Antibody replacements at the surface of a DUF4351 protein

The target was a DUF4351 domain-containing protein from Actinomadura, possibly a single domain of it, with this sequence: MKTESRWYSETANAWIAEGEIKGEIRILFRILANRGIELTEEQRRRIDECMDPELVEAWADRALTVSTADELFA

The site was largely helical, mixing acidic side chains with hydrophobic ones. The starting binder was an antibody Fv: VH: EVQLVESGGGLVQPGGSLRLSCAASGFTSEYAYFHWVRQAPGKGLEWVASIRIYRGDTYYADSVKGRFTISADTSKNTAYLQMNSLRAEDTAVYYCARRDLDLSLFRRSEYWGQGTLVTVSS VL: DIQMTQSPSSLSASVGDRVTITCRASQSIGYYLAWYQQKPGKAPKLLIYSASILYSGVPSRFSGSRSGTDFTLTISSLQPEDFATYYCQQYYESSGNYGTFGQGTKVEIK

Predicted complex (target, then binder):
């Protein structure tokens, strides 16, 4: 997966890296929305506050296969 | 708790091969990375290779590309480093490290082995 | 390869001093930056990840920050157990060289 290295490299990546974690979180929310997975207010807040991009990447990987929000955090 | 046990180090001649193992025991997450990091006597840390076990992506330092191969057996929670075409400059203590991602607790944990010595000498 | 240039290579300090170590990346690595402490004969210990997040169990006198490609580890009040060698490490996957370490900074007792 990942072309322009989704998360990495080039001039656009320099700008994205400044706000990197928020972009990754936005992508995660789009995956969940596209799959019809609804988060509770608390679940959304905890993800929004996450400062570890590797955790966000792992949730995005799991979000491709789970059926519910609870399974995302299982 | 998670413990890492490295094995496979030893003395080998230039051009030889060794296979290092890093067995993780205890409860571990499938959302994890294994890393190999080496340190030559009196020198700093040098990253060697990494594998993201839940996707299978592998990464190598330029100094070892084409000669070393990292792999993992998730059923055994074990990572391997196959080292071929060894050179004197590969002499080092090789550390295994594992980074676990806890998606339920929103945290990461990192574990290091105690290292295994590889000596490449005629 | 991404080069991680650490500064200084060594320093002498007294207990209670504020110590600052810097690391510069040769290209943008976002917040994919960790700081490690290593004592002789021991494996490295993680202090800071994601440039500024304190690892569990690490004393709060350690902190990390980022300004562009410049990264700083600060020890607000040096303790006897803090005399060690410190390394930064980038782990930005698209670098092609995922785990490059800086050359290290040895913190010695004055």
């Amino acid at each position: 997966m990942k072309t322009e290295s989704r998360w990495y490299s080039e001039t656009a990546n320099a700008w994205i890296a400044e706000g990197e974690i928020k972009g990754e979180i936005r992508i995660l929310f789009r995956i969940l929305a596209n799959r019809g997975i609804e988060l509770t207010e608390e679940q959304r807040r905890r993800i929004d506050e996450c400062m570890d991009p590797e955790l966000v990447e792992a949730w995005a990987d799991r979000a491709l296969t789970v059926s519910t929000a609870d399974e995302l955090f299982a | 708790e998670v413990q890492l046990v490295e094995s496979g180090g030893g003395l080998v001649q230039p051009g030889g091969s060794l296979r290092l193992s890093c067995a993780a025991s205890g409860f571990t997450s499938e959302y994890a990375y294994f890393h190999w990091v080496r340190q030559a006597p009196g020198k700093g840390l040098e990253w060697v290779a990494s594998i993201r076990i839940y996707r299978g992506d592998t990464y190598y330092a330029d100094s070892v590309k084409g000669r070393f191969t990292i792999s993992a057996d998730t059923s055994k929670n074990t990572a391997y480093l196959q080292m071929n075409s060894l050179r004197a400059e590969d002499t080092a203590v090789y550390y295994c490290a594992r980074r676990d991602l806890d998606l339920s607790l929103f945290r990461r944990s990192e574990y290091w082995g105690q290292g295994t010595l590889v000596t490449v000498s005629s | 390869d991404i080069q991680m240039t650490q500064s200084p290579s060594s320093l002498s300090a007294s207990v209670g001093d504020r110590v600052t170590i810097t690391c510069r990346a040769s290209q943008s690595i976002g917040y994919y930056l960790a700081w490690y402490q290593q004592k002789p004969g021991k494996a490295p210990k993680l202090l800071i990840y994601s440039a500024s997040i304190l690892y569990s169990g690490v004393p709060s006198r350690f902190s990390g920050s980022r300004s562009g490609t410049d990264f700083t580890l600060t020890i607000s009040s040096l303790q006897p157990e803090d005399f060690a060698t410190y390394y930064c490490q980038q782990y930005y996957e698209s670098s092609g060289n995922y785990g490059t370490f800086g050359q290290g900074t040895k913190v010695e007792i004055k």

Residues are numbered sequentially along each chain. All structures were computed, and the effects on binding are predictions that no experiment has tested.

The first trial made heavy-chain R107I/R108E, and the predicted effect was negative. Heavy-chain R107 had only grazed target L55, but R108 had formed salt bridges with target D52 and E54. The variant could not be placed reliably, plausibly because glutamate turned attraction into repulsion. The starting design remained the current lead.

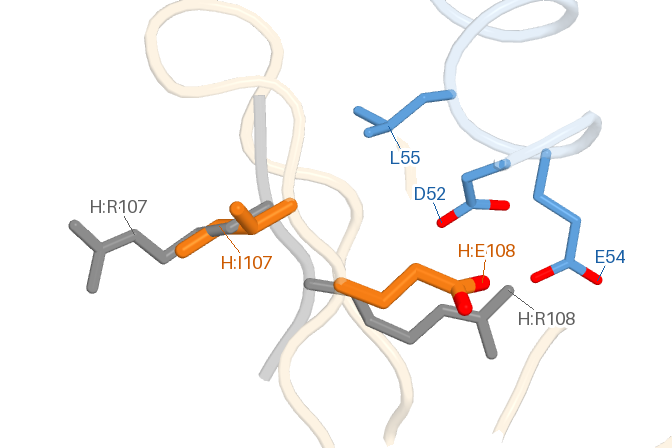
Heavy-chain R107I/R108E is overlaid on the earlier pose, with old side chains gray, new ones orange and target D52, E54 and L55 blue. These views use one predicted model apiece and draw its polar contacts as dashes; the text goes by what most predictions agree on, which may be fewer bonds.

Heavy-chain R99T/L101V also had a negative predicted effect. Both original residues had met target E54, the arginine through a salt bridge and the leucine through packing. No dependable complex emerged, but the shorter replacements offered less reach and no positive charge.

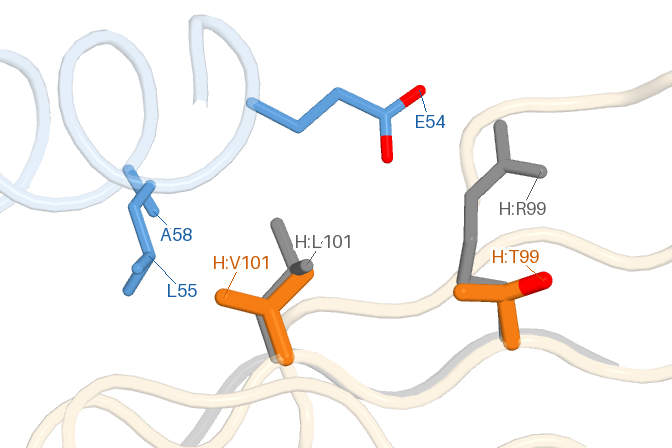
Heavy-chain R99T/L101V is shown with target E54, L55 and A58.

For light-chain Y32R/Y91F, the predicted effect was positive. Light-chain Y32 had hydrogen-bonded to target E57; arginine formed salt bridges with target E24 and E57 while preserving the packing against P53. Light-chain F91 rested against target E54 as the tyrosine had. Charge pairing probably explained the gain, although neither replacement was tested alone, and light-chain E93 now sat near the like-charged target E54. This variant became the current lead.

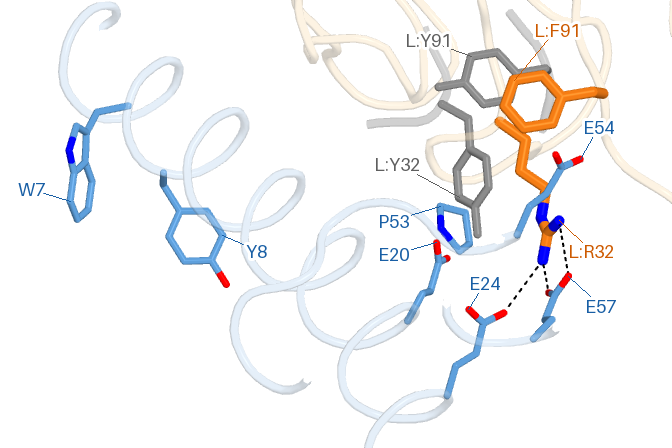
Light-chain Y32R/Y91F is shown with target residues including E24, P53, E54 and E57.

The fourth trial, heavy-chain F106Y/S109L, had a strongly negative predicted effect. Heavy-chain F106 had nestled against target R46, I47, W59 and F73, whereas heavy-chain S109 had no lasting contact. Without a reliable pose, the cost of adding a hydroxyl to that patch could not be separated from a possible disturbance of the loop by leucine.

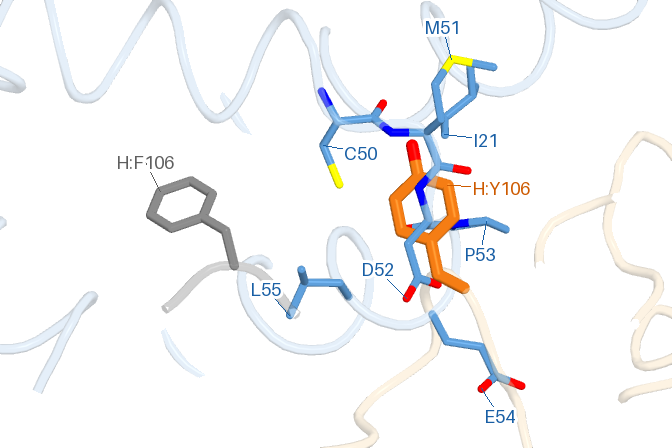
Heavy-chain F106Y is overlaid on the earlier pose, with target I21 and C50 through L55.

Light-chain R32Y/Y98N came next, and its predicted effect was negative. The restored tyrosine still touched target P53 but lacked arginine's salt bridges, and asparagine lost the hydrogen bond from light-chain Y98 to target E54. Either loss could have mattered. Other light-chain contacts shifted from target M51 and D52 toward E10 and A14.

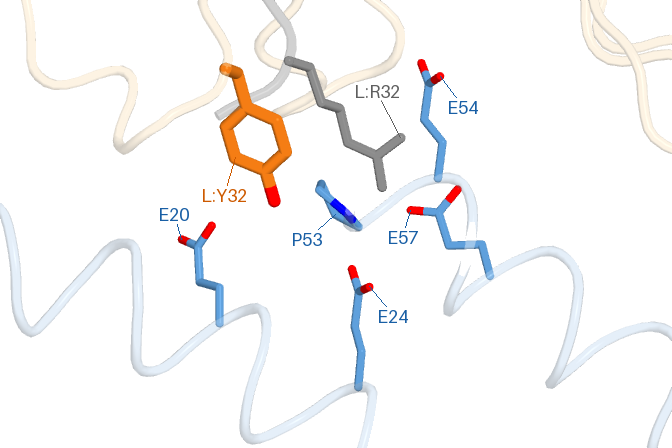
Light-chain R32Y is shown with target E20, E24, P53, E54 and E57.

Combining heavy-chain R108Q with light-chain Y31K gave a strongly negative predicted effect. Neutral glutamine could not reproduce arginine's salt bridges to target D52 and E54, and lysine removed a ring that had lain against target M51. Both were plausible costs, although the new binding geometry was uncertain.

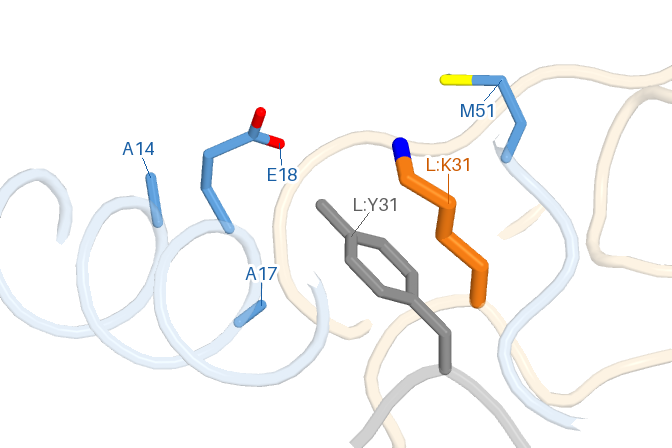
Light-chain Y31K is shown with target A14, A17, E18 and M51.

With heavy-chain L103Q and light-chain R32H, the predicted effect was again strongly negative. The leucine had fitted among target L55, A58, W59 and R62, with a backbone hydrogen bond to W59. No trustworthy pose was found. Glutamine was probably too polar for this patch, and histidine, short and mostly neutral, a poor partner for target E24 and E57.

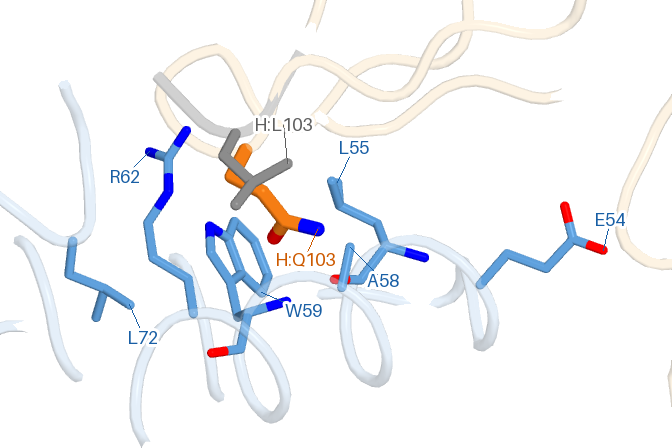
Heavy-chain L103Q is overlaid on the earlier pose, with target residues including L55, A58, W59 and R62.

The eighth trial paired heavy-chain L103E with light-chain S50F, to strongly negative predicted effect. The complex was too uncertain to read. Burying a carboxylate in the leucine's place would be costly, and phenylalanine may have crowded target M51, D52 and P53, which the serine had only skimmed.

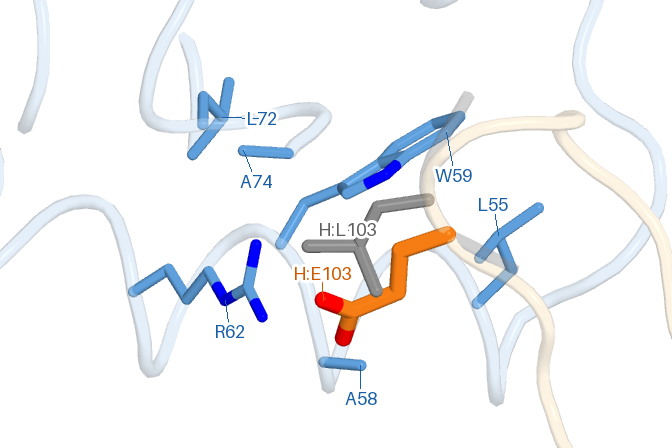
Heavy-chain L103E is shown with target residues including L55, A58, W59 and R62.

Heavy-chain Y31W/R108T with light-chain G30A/Y31H had a negative predicted effect. Heavy-chain Y31 had covered target A58, D61 and R62 and hydrogen-bonded to D61, while heavy-chain R108 had paired with target D52 and E54. Light-chain G30 had brushed target E20, and light-chain Y31 had leaned on target M51. Losing the arginine was again a suspect, but four replacements and an unreliable pose left the cause open.

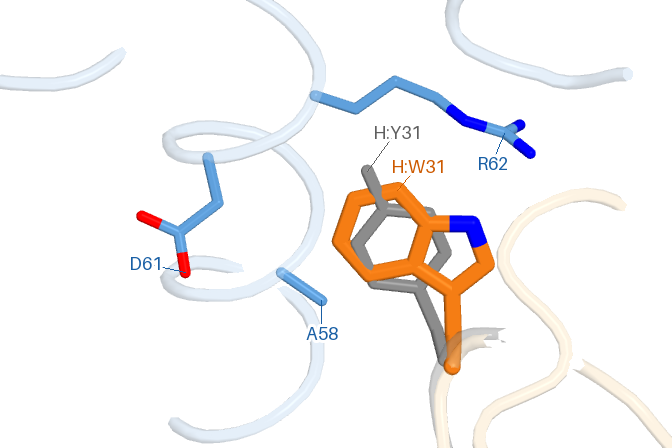
Heavy-chain Y31W is shown with target A58, D61 and R62.

For heavy-chain R52K/Y54W/D102R/L105V, the predicted effect was strongly negative. Heavy-chain Y54 had packed against target A58 and D61, while heavy-chain R52, D102 and L105 had made marginal contact with target E57, L55 and R46, respectively. Tryptophan may have been too bulky, but no dependable structure was available to show this.

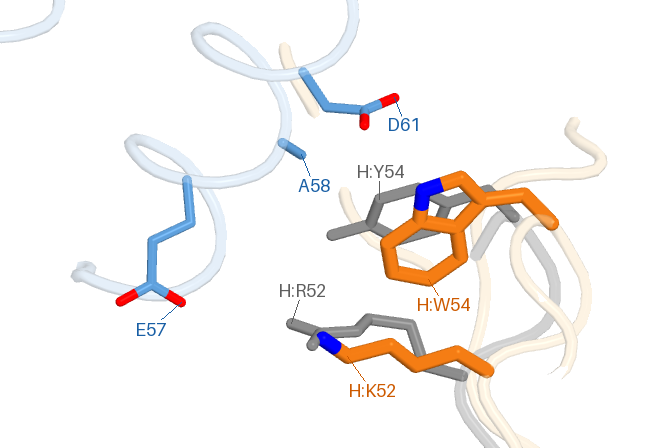
Heavy-chain R52K/Y54W is overlaid on the earlier pose, with target E57, A58 and D61.

The eleventh trial introduced heavy-chain L101W/L103Y, with a negative predicted effect. Both rings kept the leucines' packing partners, tryptophan adding target L55 and A58 and tyrosine adding target F73. New polar contacts also appeared elsewhere. However, heavy-chain Y31 and Y54 lost their packing against target A58, as did heavy-chain Y33 against target E54. The larger side chains seemed to gain contact at their neighbors' expense.

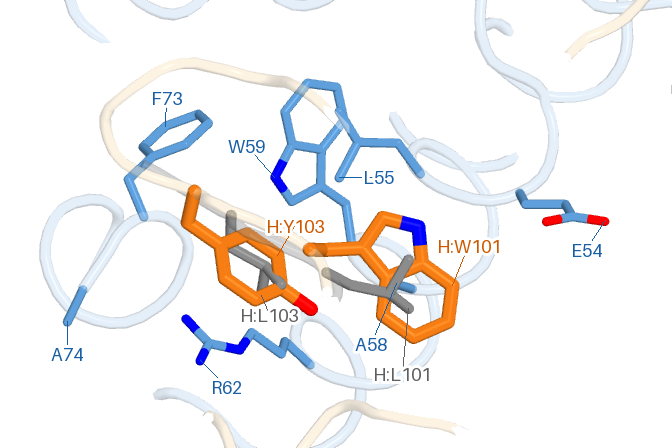
Heavy-chain L101W/L103Y is shown with target residues including E54, L55, A58, W59 and F73.

Heavy-chain S104N with light-chain S50T likewise produced a negative predicted effect. Like the serines before them, asparagine grazed target R46 and F73, and threonine target M51, D52 and P53. A faint contact with target A74 disappeared, and light-chain Y31 no longer packed against target M51. Extra bulk may have nudged the interface, but the contacts explained little.

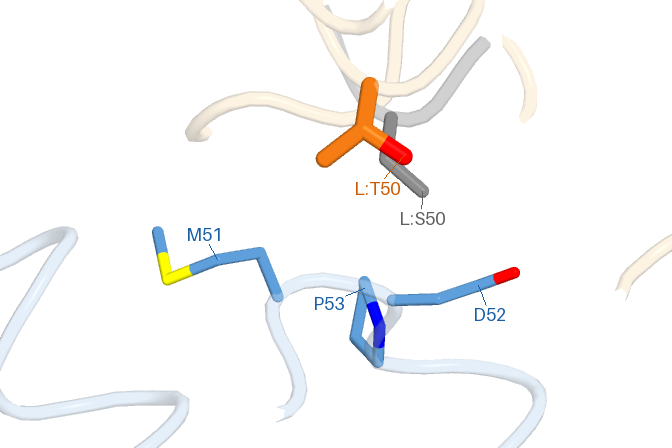
Light-chain S50T is shown with target M51, D52 and P53.

The current lead, still that of the third trial, next received heavy-chain S104G/F106Y and light-chain I53T/E93R. The predicted effect was positive, and all four were kept. Light-chain E93 had faced the like charges of target E54 and E57, whereas arginine formed salt bridges with both. This was the likeliest source of the gain, although it was not isolated.

Heavy-chain Y106 retained packing against target R46, W59 and F73 but not I47, so tyrosine was tolerated in this setting despite the fourth trial. Heavy-chain G104 only brushed target F73. Light-chain T53 largely gave up isoleucine's contact with target M51, against which light-chain S50 now packed.

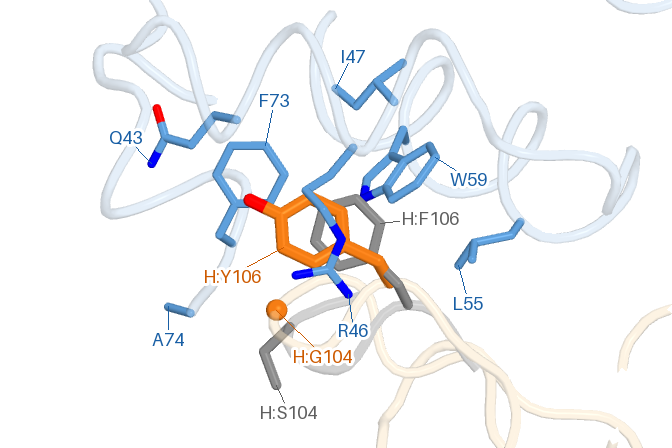
Heavy-chain S104G/F106Y is shown with target residues including R46, I47, W59 and F73.

Heavy-chain E110S with light-chain N97Q had a strongly negative predicted effect. Neither position held a steady contact with the target before or after, so the interface offered no explanation.

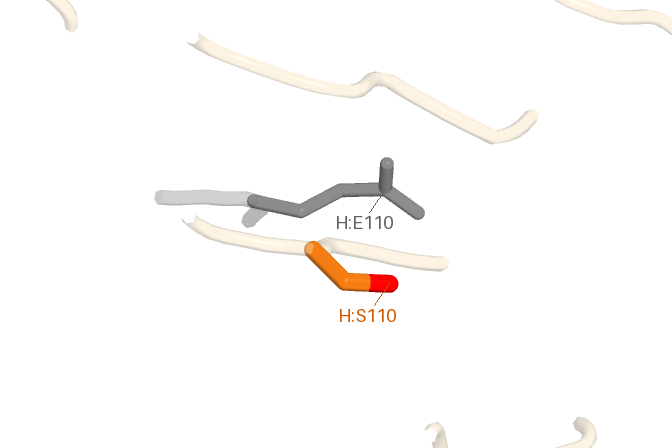
Heavy-chain E110S is shown with no target residue near enough to draw.

When light-chain N97Q was paired instead with heavy-chain L105K, the predicted effect was positive, and this variant became the current lead. Lysine, like leucine, scarcely reached target R46, and glutamine again made no lasting contact, leaving the gain unexplained. Since both trials shared N97Q, their difference lay in the heavy-chain replacements.

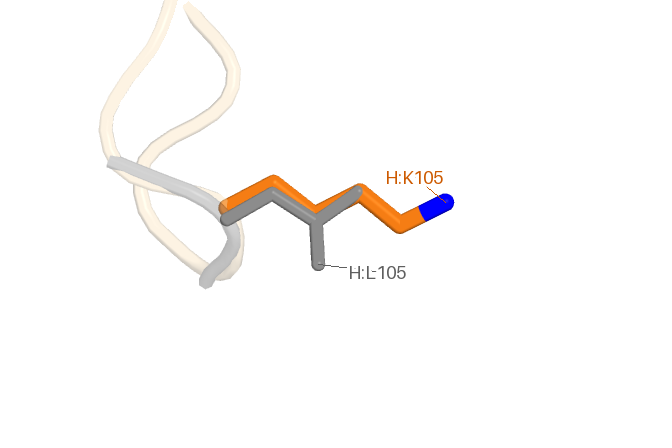
Heavy-chain L105K is shown with no target residue within drawing distance.

The sixteenth trial made heavy-chain R99S/L103T, and the predicted effect was strongly negative. Serine lost the salt bridge to target E54. Threonine kept the packing and backbone hydrogen bond with target W59 but no longer covered L55, A58 or R62, suggesting that the shorter side chains left too much of the site unengaged.

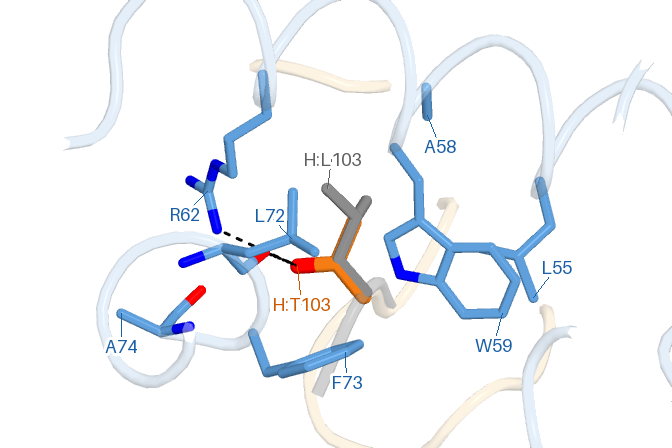
Heavy-chain L103T is shown with target residues including L55, A58, W59 and R62.

The best design came from the fifteenth trial and carried heavy-chain S104G/L105K/F106Y and light-chain Y32R/I53T/Y91F/E93R/N97Q. Relative to the start, the predicted effect was strongly positive. Its sequence was: VH: EVQLVESGGGLVQPGGSLRLSCAASGFTSEYAYFHWVRQAPGKGLEWVASIRIYRGDTYYADSVKGRFTISADTSKNTAYLQMNSLRAEDTAVYYCARRDLDLGKYRRSEYWGQGTLVTVSS VL: DIQMTQSPSSLSASVGDRVTITCRASQSIGYRLAWYQQKPGKAPKLLIYSASTLYSGVPSRFSGSRSGTDFTLTISSLQPEDFATYYCQQFYRSSGQYGTFGQGTKVEIK

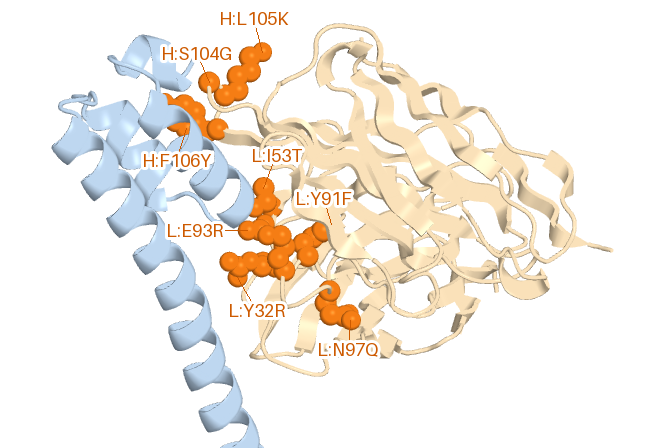
The final complex is shown with the target pale blue, the binder pale orange and side chains differing from the start as orange spheres.

The predictions favored arginines opposite the target's acidic residues. In the final model, heavy-chain R99 and R108 and light-chain R93 converged on target E54, with R108 also reaching target D52 and R93 target E57. Light-chain R32 paired with target E20 and E24, and heavy-chain R52 and R55 with target E57 and D61, respectively.

They also favored closely fitted packing: leucines at heavy-chain 101 and 103, an aromatic ring at heavy-chain 106 beside target W59 and F73, and tyrosines retained at heavy-chain 31 and 54 and light-chain 31 and 98. Because replacements always came in groups, these preferences remain inferences. The predictions argued against acidic side chains near target E54, removal of the bridging arginines, and polar or oversized residues at heavy-chain 103.